Mutating a nanobody against a Clostridiaceae shikimate kinase

The starting design is a 116-residue nanobody that has no well-defined place on its target, the shikimate kinase of a Clostridiaceae bacterium. Every structure and every change in binding described here comes from computation, and none has been measured.

Target sequence: MATGVKGTGNIILIGMPGSGKSTVGPLLARRTGKGFVDTDEIIRSAEGRDLSEIVRSEGHVRFLELQERIITSMGFRDHVIATGGGVVKSDGLMRFFRQIGTIIYLDEDPSTLEQRLAPGRRLARPEGQTFMAVYEDRKPLYFRYADHVIDCRGKTVDEIVTEITEILDDE

Starting nanobody: QVQLVESGGGLVQPRGSLRLSCAASGFTISDYSISWYRQAPGKEREMVSTIVVSIGLANYSDSVKGRFTISRDNAKNTVYLHMNSLKPEDTAVYYCNASGLPGDPWGQGTQVTVSS

Co-folded model of the target and the binder:
Amino acid sequence: MATGVKGTGNIILIGMPGSGKSTVGPLLARRTGKGFVDTDEIIRSAEGRDLSEIVRSEGHVRFLELQERIITSMGFRDHVIATGGGVVKSDGLMRFFRQIGTIIYLDEDPSTLEQRLAPGRRLARPEGQTFMAVYEDRKPLYFRYADHVIDCRGKTVDEIVTEITEILDDE
Amino acid sequence: QVQLVESGGGLVQPRGSLRLSCAASGFTISDYSISWYRQAPGKEREMVSTIVVSIGLANYSDSVKGRFTISRDNAKNTVYLHMNSLKPEDTAVYYCNASGLPGDPWGQGTQVTVSS
Repeated sequence: MATGVKGTGNIILIGMPGSGKSTVGPLLARRTGKGFVDTDEIIRSAEGRDLSEIVRSEGHVRFLELQERIITSMGFRDHVIATGGGVVKSDGLMRFFRQIGTIIYLDEDPSTLEQRLAPGRRLARPEGQTFMAVYEDRKPLYFRYADHVIDCRGKTVDEIVTEITEILDDE
Repeated sequence: QVQLVESGGGLVQPRGSLRLSCAASGFTISDYSISWYRQAPGKEREMVSTIVVSIGLANYSDSVKGRFTISRDNAKNTVYLHMNSLKPEDTAVYYCNASGLPGDPWGQGTQVTVSS
């Protein structure tokens, strides 16, 4: 059995789309000697469909149920796990993450986040909501579930990764 | 610079076996999900198998479950598709693809032909 009792060895990155989970994650994994995985890729692989297609055809509630079922069925050991922005809407999934590792919130300024998404390339958010409405809805949940919060404003990816590794070394 | 190269296709008899290779250069496969797709003449491209490389999580289309196995070799930066019990309907050009890379690159493909 992995260290599931304490959940040491995994690092779970949470935060809004555009917060850098997919750029911070791989570098952090290399620096800590861990693997890297993105939960959105796990879901896409399991379903054989793009996540936006799942949400469009089956709705946001169905997507959250599917996400929780797929991810909680997995055994992770010594991985940096980048998550979708909406994982915090699933208490069951967040309890699972807390059991298997340390949860780190990448906190970025919402105007910066929105600018990063302005090209429209990363639109895995619920339809009918503005970016700011989603941000305000999720922000209290990110703070509630995080073991550590990283203030990303004005920092490079390298600085963010260094800060995370320093926090983890102190544990 | 980023490149995926498929190989290992060929002509094979029914119930035969082949191993396809998807060799990556310019990036590390363990950061990505690697998928095999196929396209038969006159048909849409369809997913065959995918692997989340870092954790080895594999999935298969219903048409190939139990016959095909996807695997990876991180040291060689390569993903394989082991095809067993081949049928004429498996005849197609097979492509590999890395999800999450800019441009969503595709290789040129490798032809698999199962004689009828």

Residues are numbered sequentially along each chain, with no antibody numbering scheme. Mutations are always in the binder, and each design is made from the best design so far and compared with it.

The first design, Thr50→Leu + Val52→Thr, computes as negative for binding. These CDR2 mutations put a larger hydrocarbon at 50 and a hydroxyl in place of a methyl at 52. The binder's position is uncertain before and after, so contacts cannot explain the loss.

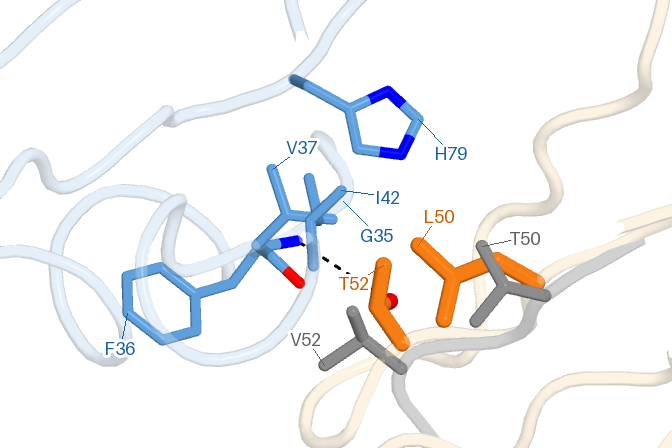
Val52→Thr + Thr50→Leu, with the old binder laid onto the new pose near target Phe36, Ile42 and His79; in close-ups, old side chains are gray, new ones orange and target residues blue. Dashes in these pictures mark polar contacts in a single prediction; the discussion ignores those that don't recur across predictions.

Once Ser33→Asp is introduced in CDR1, the nanobody becomes a weaker binder in the prediction. A small neutral side chain gives way to a negative charge, and the complex remains ill-defined.

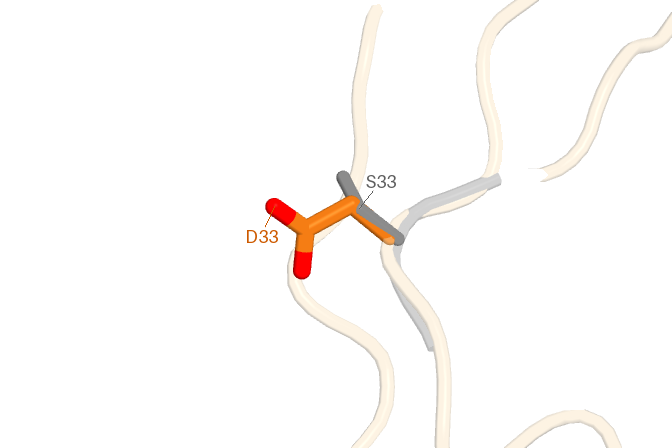
Ser33→Asp, with the old binder laid onto the new pose and no target residue close enough to draw.

The Ser33→Asn form is predicted to grip the target less tightly. It too finds no settled position. Asparagine is shaped much like aspartate but is neutral, so charge alone is unlikely to account for both results.

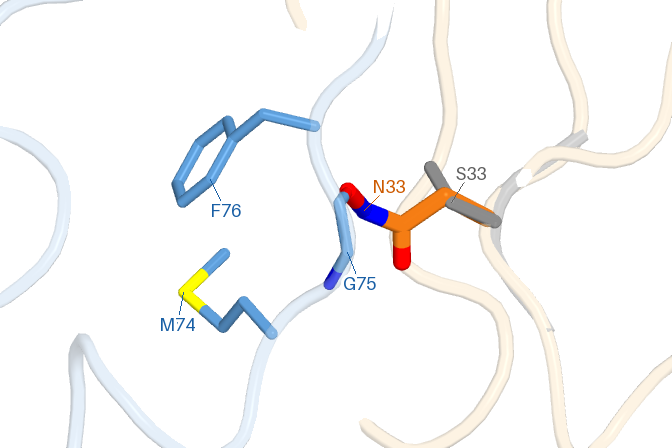
Ser33→Asn, with the old binder laid onto the new pose near target Met74, Gly75 and Phe76.

The calculations indicate that Thr50→Ser + Ser99→Asp disfavors complex formation. The pair trims a methyl from CDR2 and adds an acid to CDR3. There are still no trustworthy contacts to read, and the starting design stands.

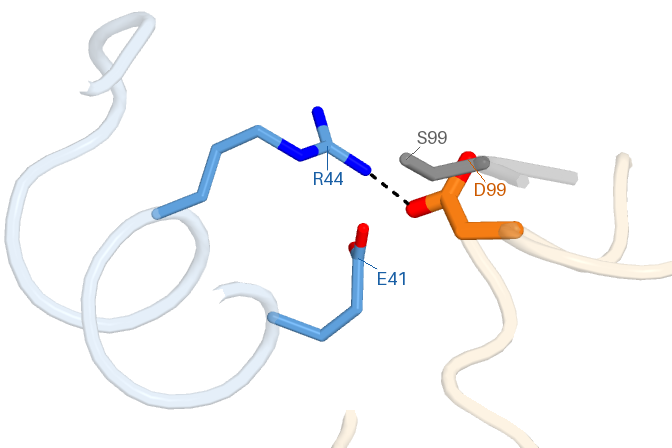
Ser99→Asp, with target Glu41 and Arg44.

The thing to know about Ser33→Thr is that it greatly strengthens the predicted interaction. The binder now takes a definite position, with Thr33 hydrogen-bonded to Glu41 on a target helix. Serine has a hydroxyl too, so the added methyl presumably matters, perhaps because branching holds the hydroxyl in a useful orientation. This becomes the best design so far.

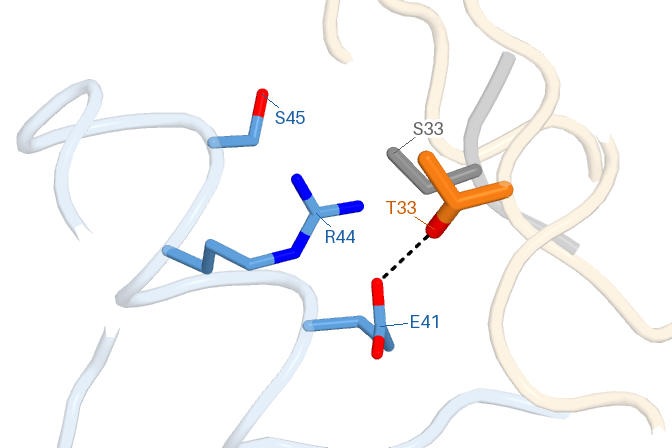
Ser33→Thr, with target Glu41, Arg44 and Ser45.

Gly100→Asn, in CDR3, computes as strongly negative for binding. Gly100 only grazes the target's Glu41, yet with asparagine there the whole placement becomes uncertain. The loop may, in this setting, depend on glycine's small size or flexibility. Gly100 stays.

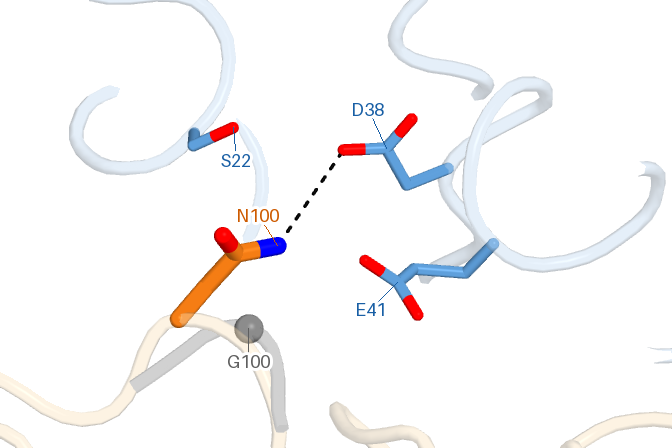
Gly100→Asn, with target Ser22, Asp38 and Glu41.

With Asp31→Phe in CDR1, the nanobody becomes a tighter binder in the model. The aspartate merely brushes the target's Pro26 and Phe36. The phenylalanine lies against Pro26, Ala29 and Arg30 on a helix, and Gly35 and Phe36 on the neighboring strand. This largely nonpolar patch plausibly suits an aromatic ring better than a carboxylate, which is costly to strip of water. Phe31 is carried forward.

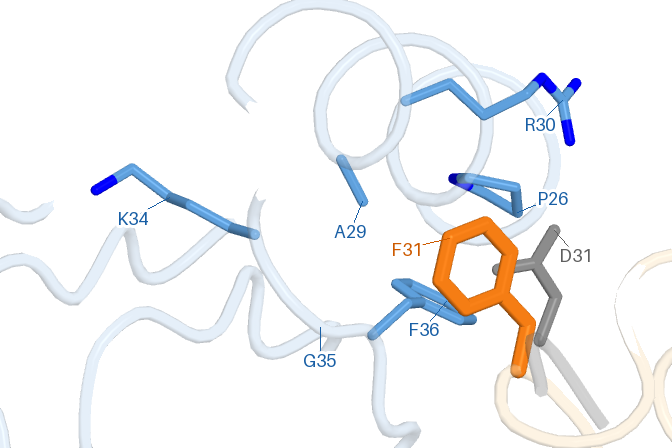
Asp31→Phe, with target Pro26, Ala29, Arg30, Gly35 and Phe36.

The Thr33→Leu form is expected to grip the target far less tightly. Leucine cannot make the hydrogen bond to the target's Glu41, and the binder loses its defined position. With serine, aspartate and asparagine also faring worse, this site seems to want threonine's particular combination of hydroxyl and compact branching, so Thr33 remains.

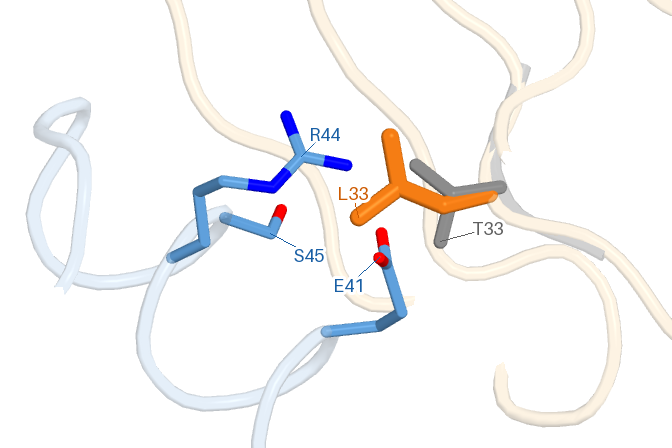
Thr33→Leu, with the variant laid onto the earlier design's pose beside target Glu41, Arg44 and Ser45.

The calculations indicate that Ser99→Arg + Gly103→Asp, both in CDR3, favors complex formation. Ser99 hydrogen-bonds to the target's Glu41 and Arg44, whereas Arg99 rests against both and forms a salt bridge with Glu41. That pairing may outweigh the cost of bringing a positive charge near Arg44. Position 103 makes no lasting contact either way. Arginine is the more obvious explanation, but the two mutations are not separated, and both are kept.

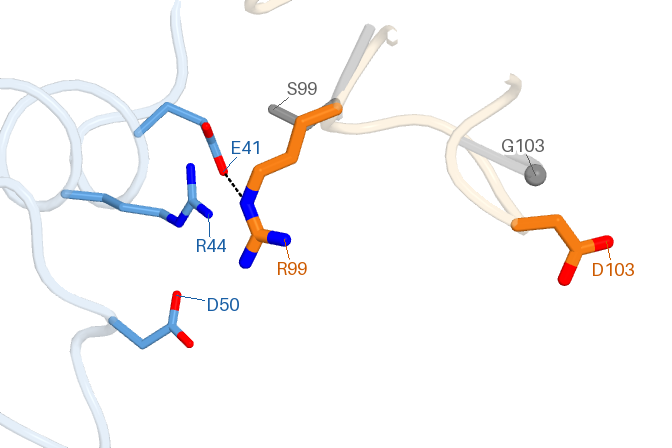
Ser99→Arg + Gly103→Asp, with target Glu41, Arg44 and Asp50.

On this background, Gly100→Asn leaves the predicted interaction about as it is. Gly100 now has no persistent contact, and Asn100 reaches the target's Glu41, while the binder's Ile55 loses its packing against target His79. The gain and loss may cancel. Since the same mutation was so damaging earlier, its effect evidently depends on the rest of the binder. It is not adopted here.

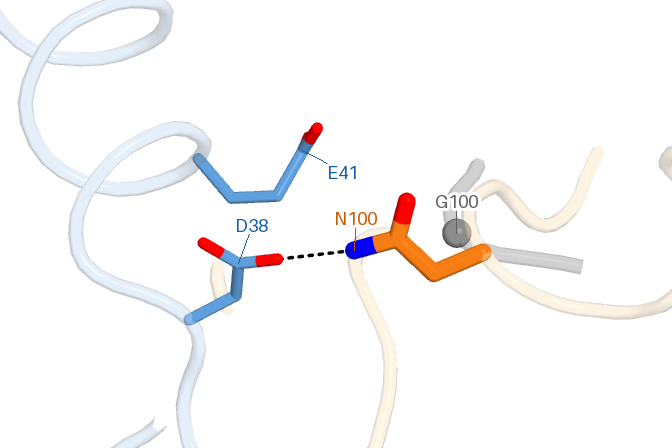
Gly100→Asn, with target Asp38 and Glu41.

Phe31→Tyr + Tyr32→Leu + Thr33→Pro computes as strongly negative for binding, and the binder can no longer be placed reliably. The mutations add a hydroxyl to the ring that covers the nonpolar patch, replace a tyrosine that just reaches target Pro26, and remove the hydroxyl that bonds to Glu41. Proline also constrains the backbone. Losing Thr33 could be enough, given the leucine result, so this says little about the other two. CDR1 stays as it was.

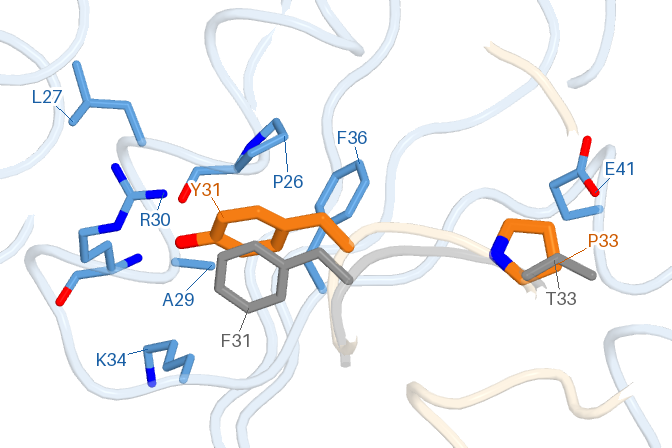
Phe31→Tyr and Thr33→Pro, with the variant laid onto the earlier design's pose near target Pro26, Arg30, Phe36 and Glu41.

Once Leu101→Ala is introduced in CDR3, the nanobody becomes a tighter binder by prediction. Neither side chain keeps hold of the target, so the contacts do not explain the gain. An effect on the loop's conformation is possible. Ala101 joins the best design so far.

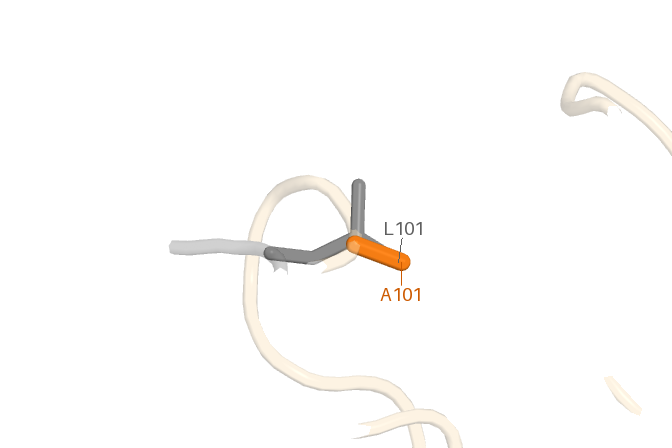
Leu101→Ala, with no target residue close enough to draw.

The Ala58→Thr form is modelled to grip the target about as tightly. This CDR2 position sits at the rim of the interface, only skimming target Ser45 with either side chain, and the added hydroxyl finds no partner on the target. The mutation is set aside.

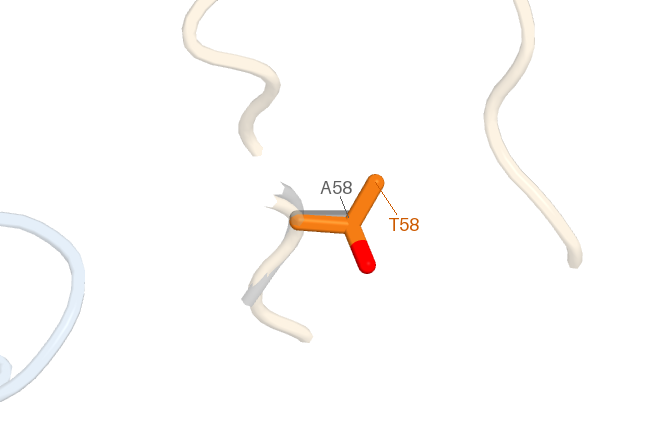
Ala58→Thr, with no target residue close enough to draw.

The calculations indicate that Ala58→Thr + Gly100→Asn + Asp104→Gly favors complex formation. Thr58 still just skims target Ser45, Asn100 comes to rest on Glu41, and position 104 stays clear of the target. Elsewhere, the binder's Leu57 gains packing against target Met74, while Arg99 gives up its packing on Glu41 but keeps the salt bridge. The first two mutations were each neutral when last tried alone, which makes Gly104 a tempting explanation. However, it is never tested by itself, and the combination may be what counts. All three are carried forward.

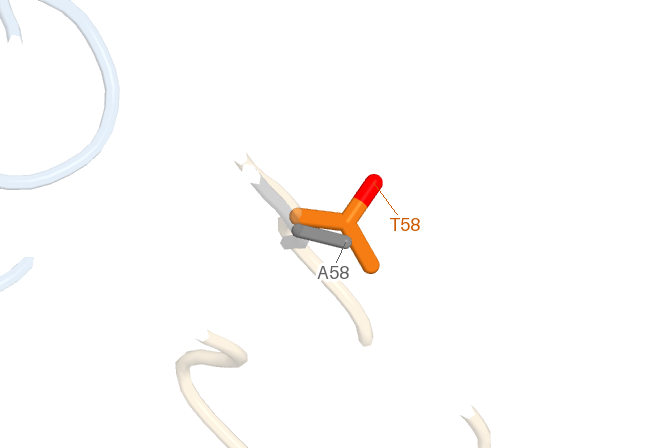
Ala58→Thr, with no target residue near enough to be shown.

The thing to know about Phe31→Gly + Arg99→Ser + Gly104→Asp is that it greatly weakens the predicted interaction. It removes the ring from the patch around target Pro26 and Phe36, takes away the salt bridge to Glu41, and restores the acid at 104. The binder's position becomes uncertain again. This fits the view that Phe31 and Arg99 are anchors, though the loss cannot be divided among the three mutations.

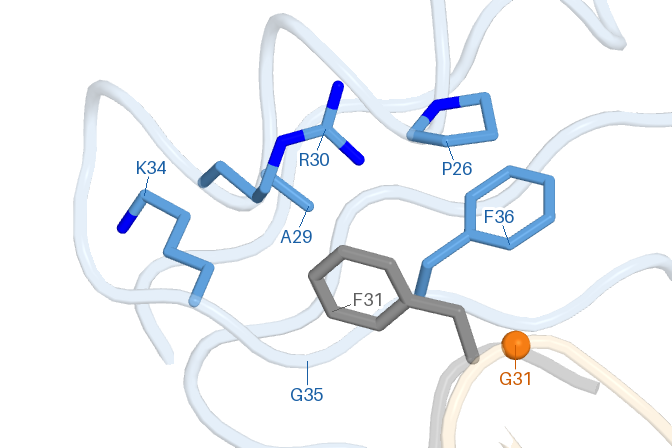
Phe31→Gly, with target Pro26, Ala29, Arg30, Gly35 and Phe36.

The best design overall therefore carries Asp31→Phe + Ser33→Thr + Ala58→Thr + Ser99→Arg + Gly100→Asn + Leu101→Ala + Gly103→Asp + Asp104→Gly. It has a well-defined modelled interface and is predicted to bind far better than the start.

Its sequence: QVQLVESGGGLVQPRGSLRLSCAASGFTISFYTISWYRQAPGKEREMVSTIVVSIGLTNYSDSVKGRFTISRDNAKNTVYLHMNSLKPEDTAVYYCNARNAPDGPWGQGTQVTVSS

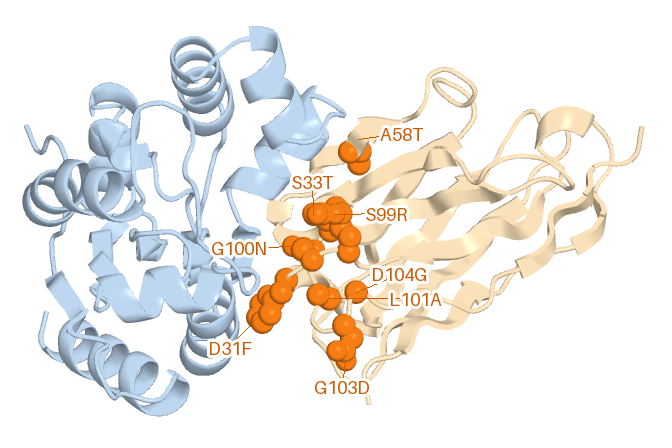
The whole final complex, with the target pale blue, the binder pale orange and the side chains that differ from the start as orange spheres.

The predictions favor a binder that gathers polar partners around the target's Glu41: above all a threonine at 33 to hydrogen-bond with it, and probably an arginine at 99 for a salt bridge, with Asn100 alongside. They also favor a phenylalanine at 31, covering the patch between target Pro26 and Phe36.

Between these sites, unmutated CDR2 residues supply much of the modelled interface. The aliphatic Val52, Ile55 and Leu57 surround target Ile42, with Ile55 also reaching Phe76 and His79, and Leu57 reaching Ser45 and Met74. The polar Ser54 hydrogen-bonds to target His79 and the Phe36 backbone, and Asn59 to the Ser45 backbone.

The predictions argue against an acid at 31, against serine, aspartate, asparagine or leucine at 33, and against stripping out Phe31 and Arg99 together. They favor alanine over leucine at 101 for reasons the contacts do not show, and accept asparagine at 100 only once other mutations are in place.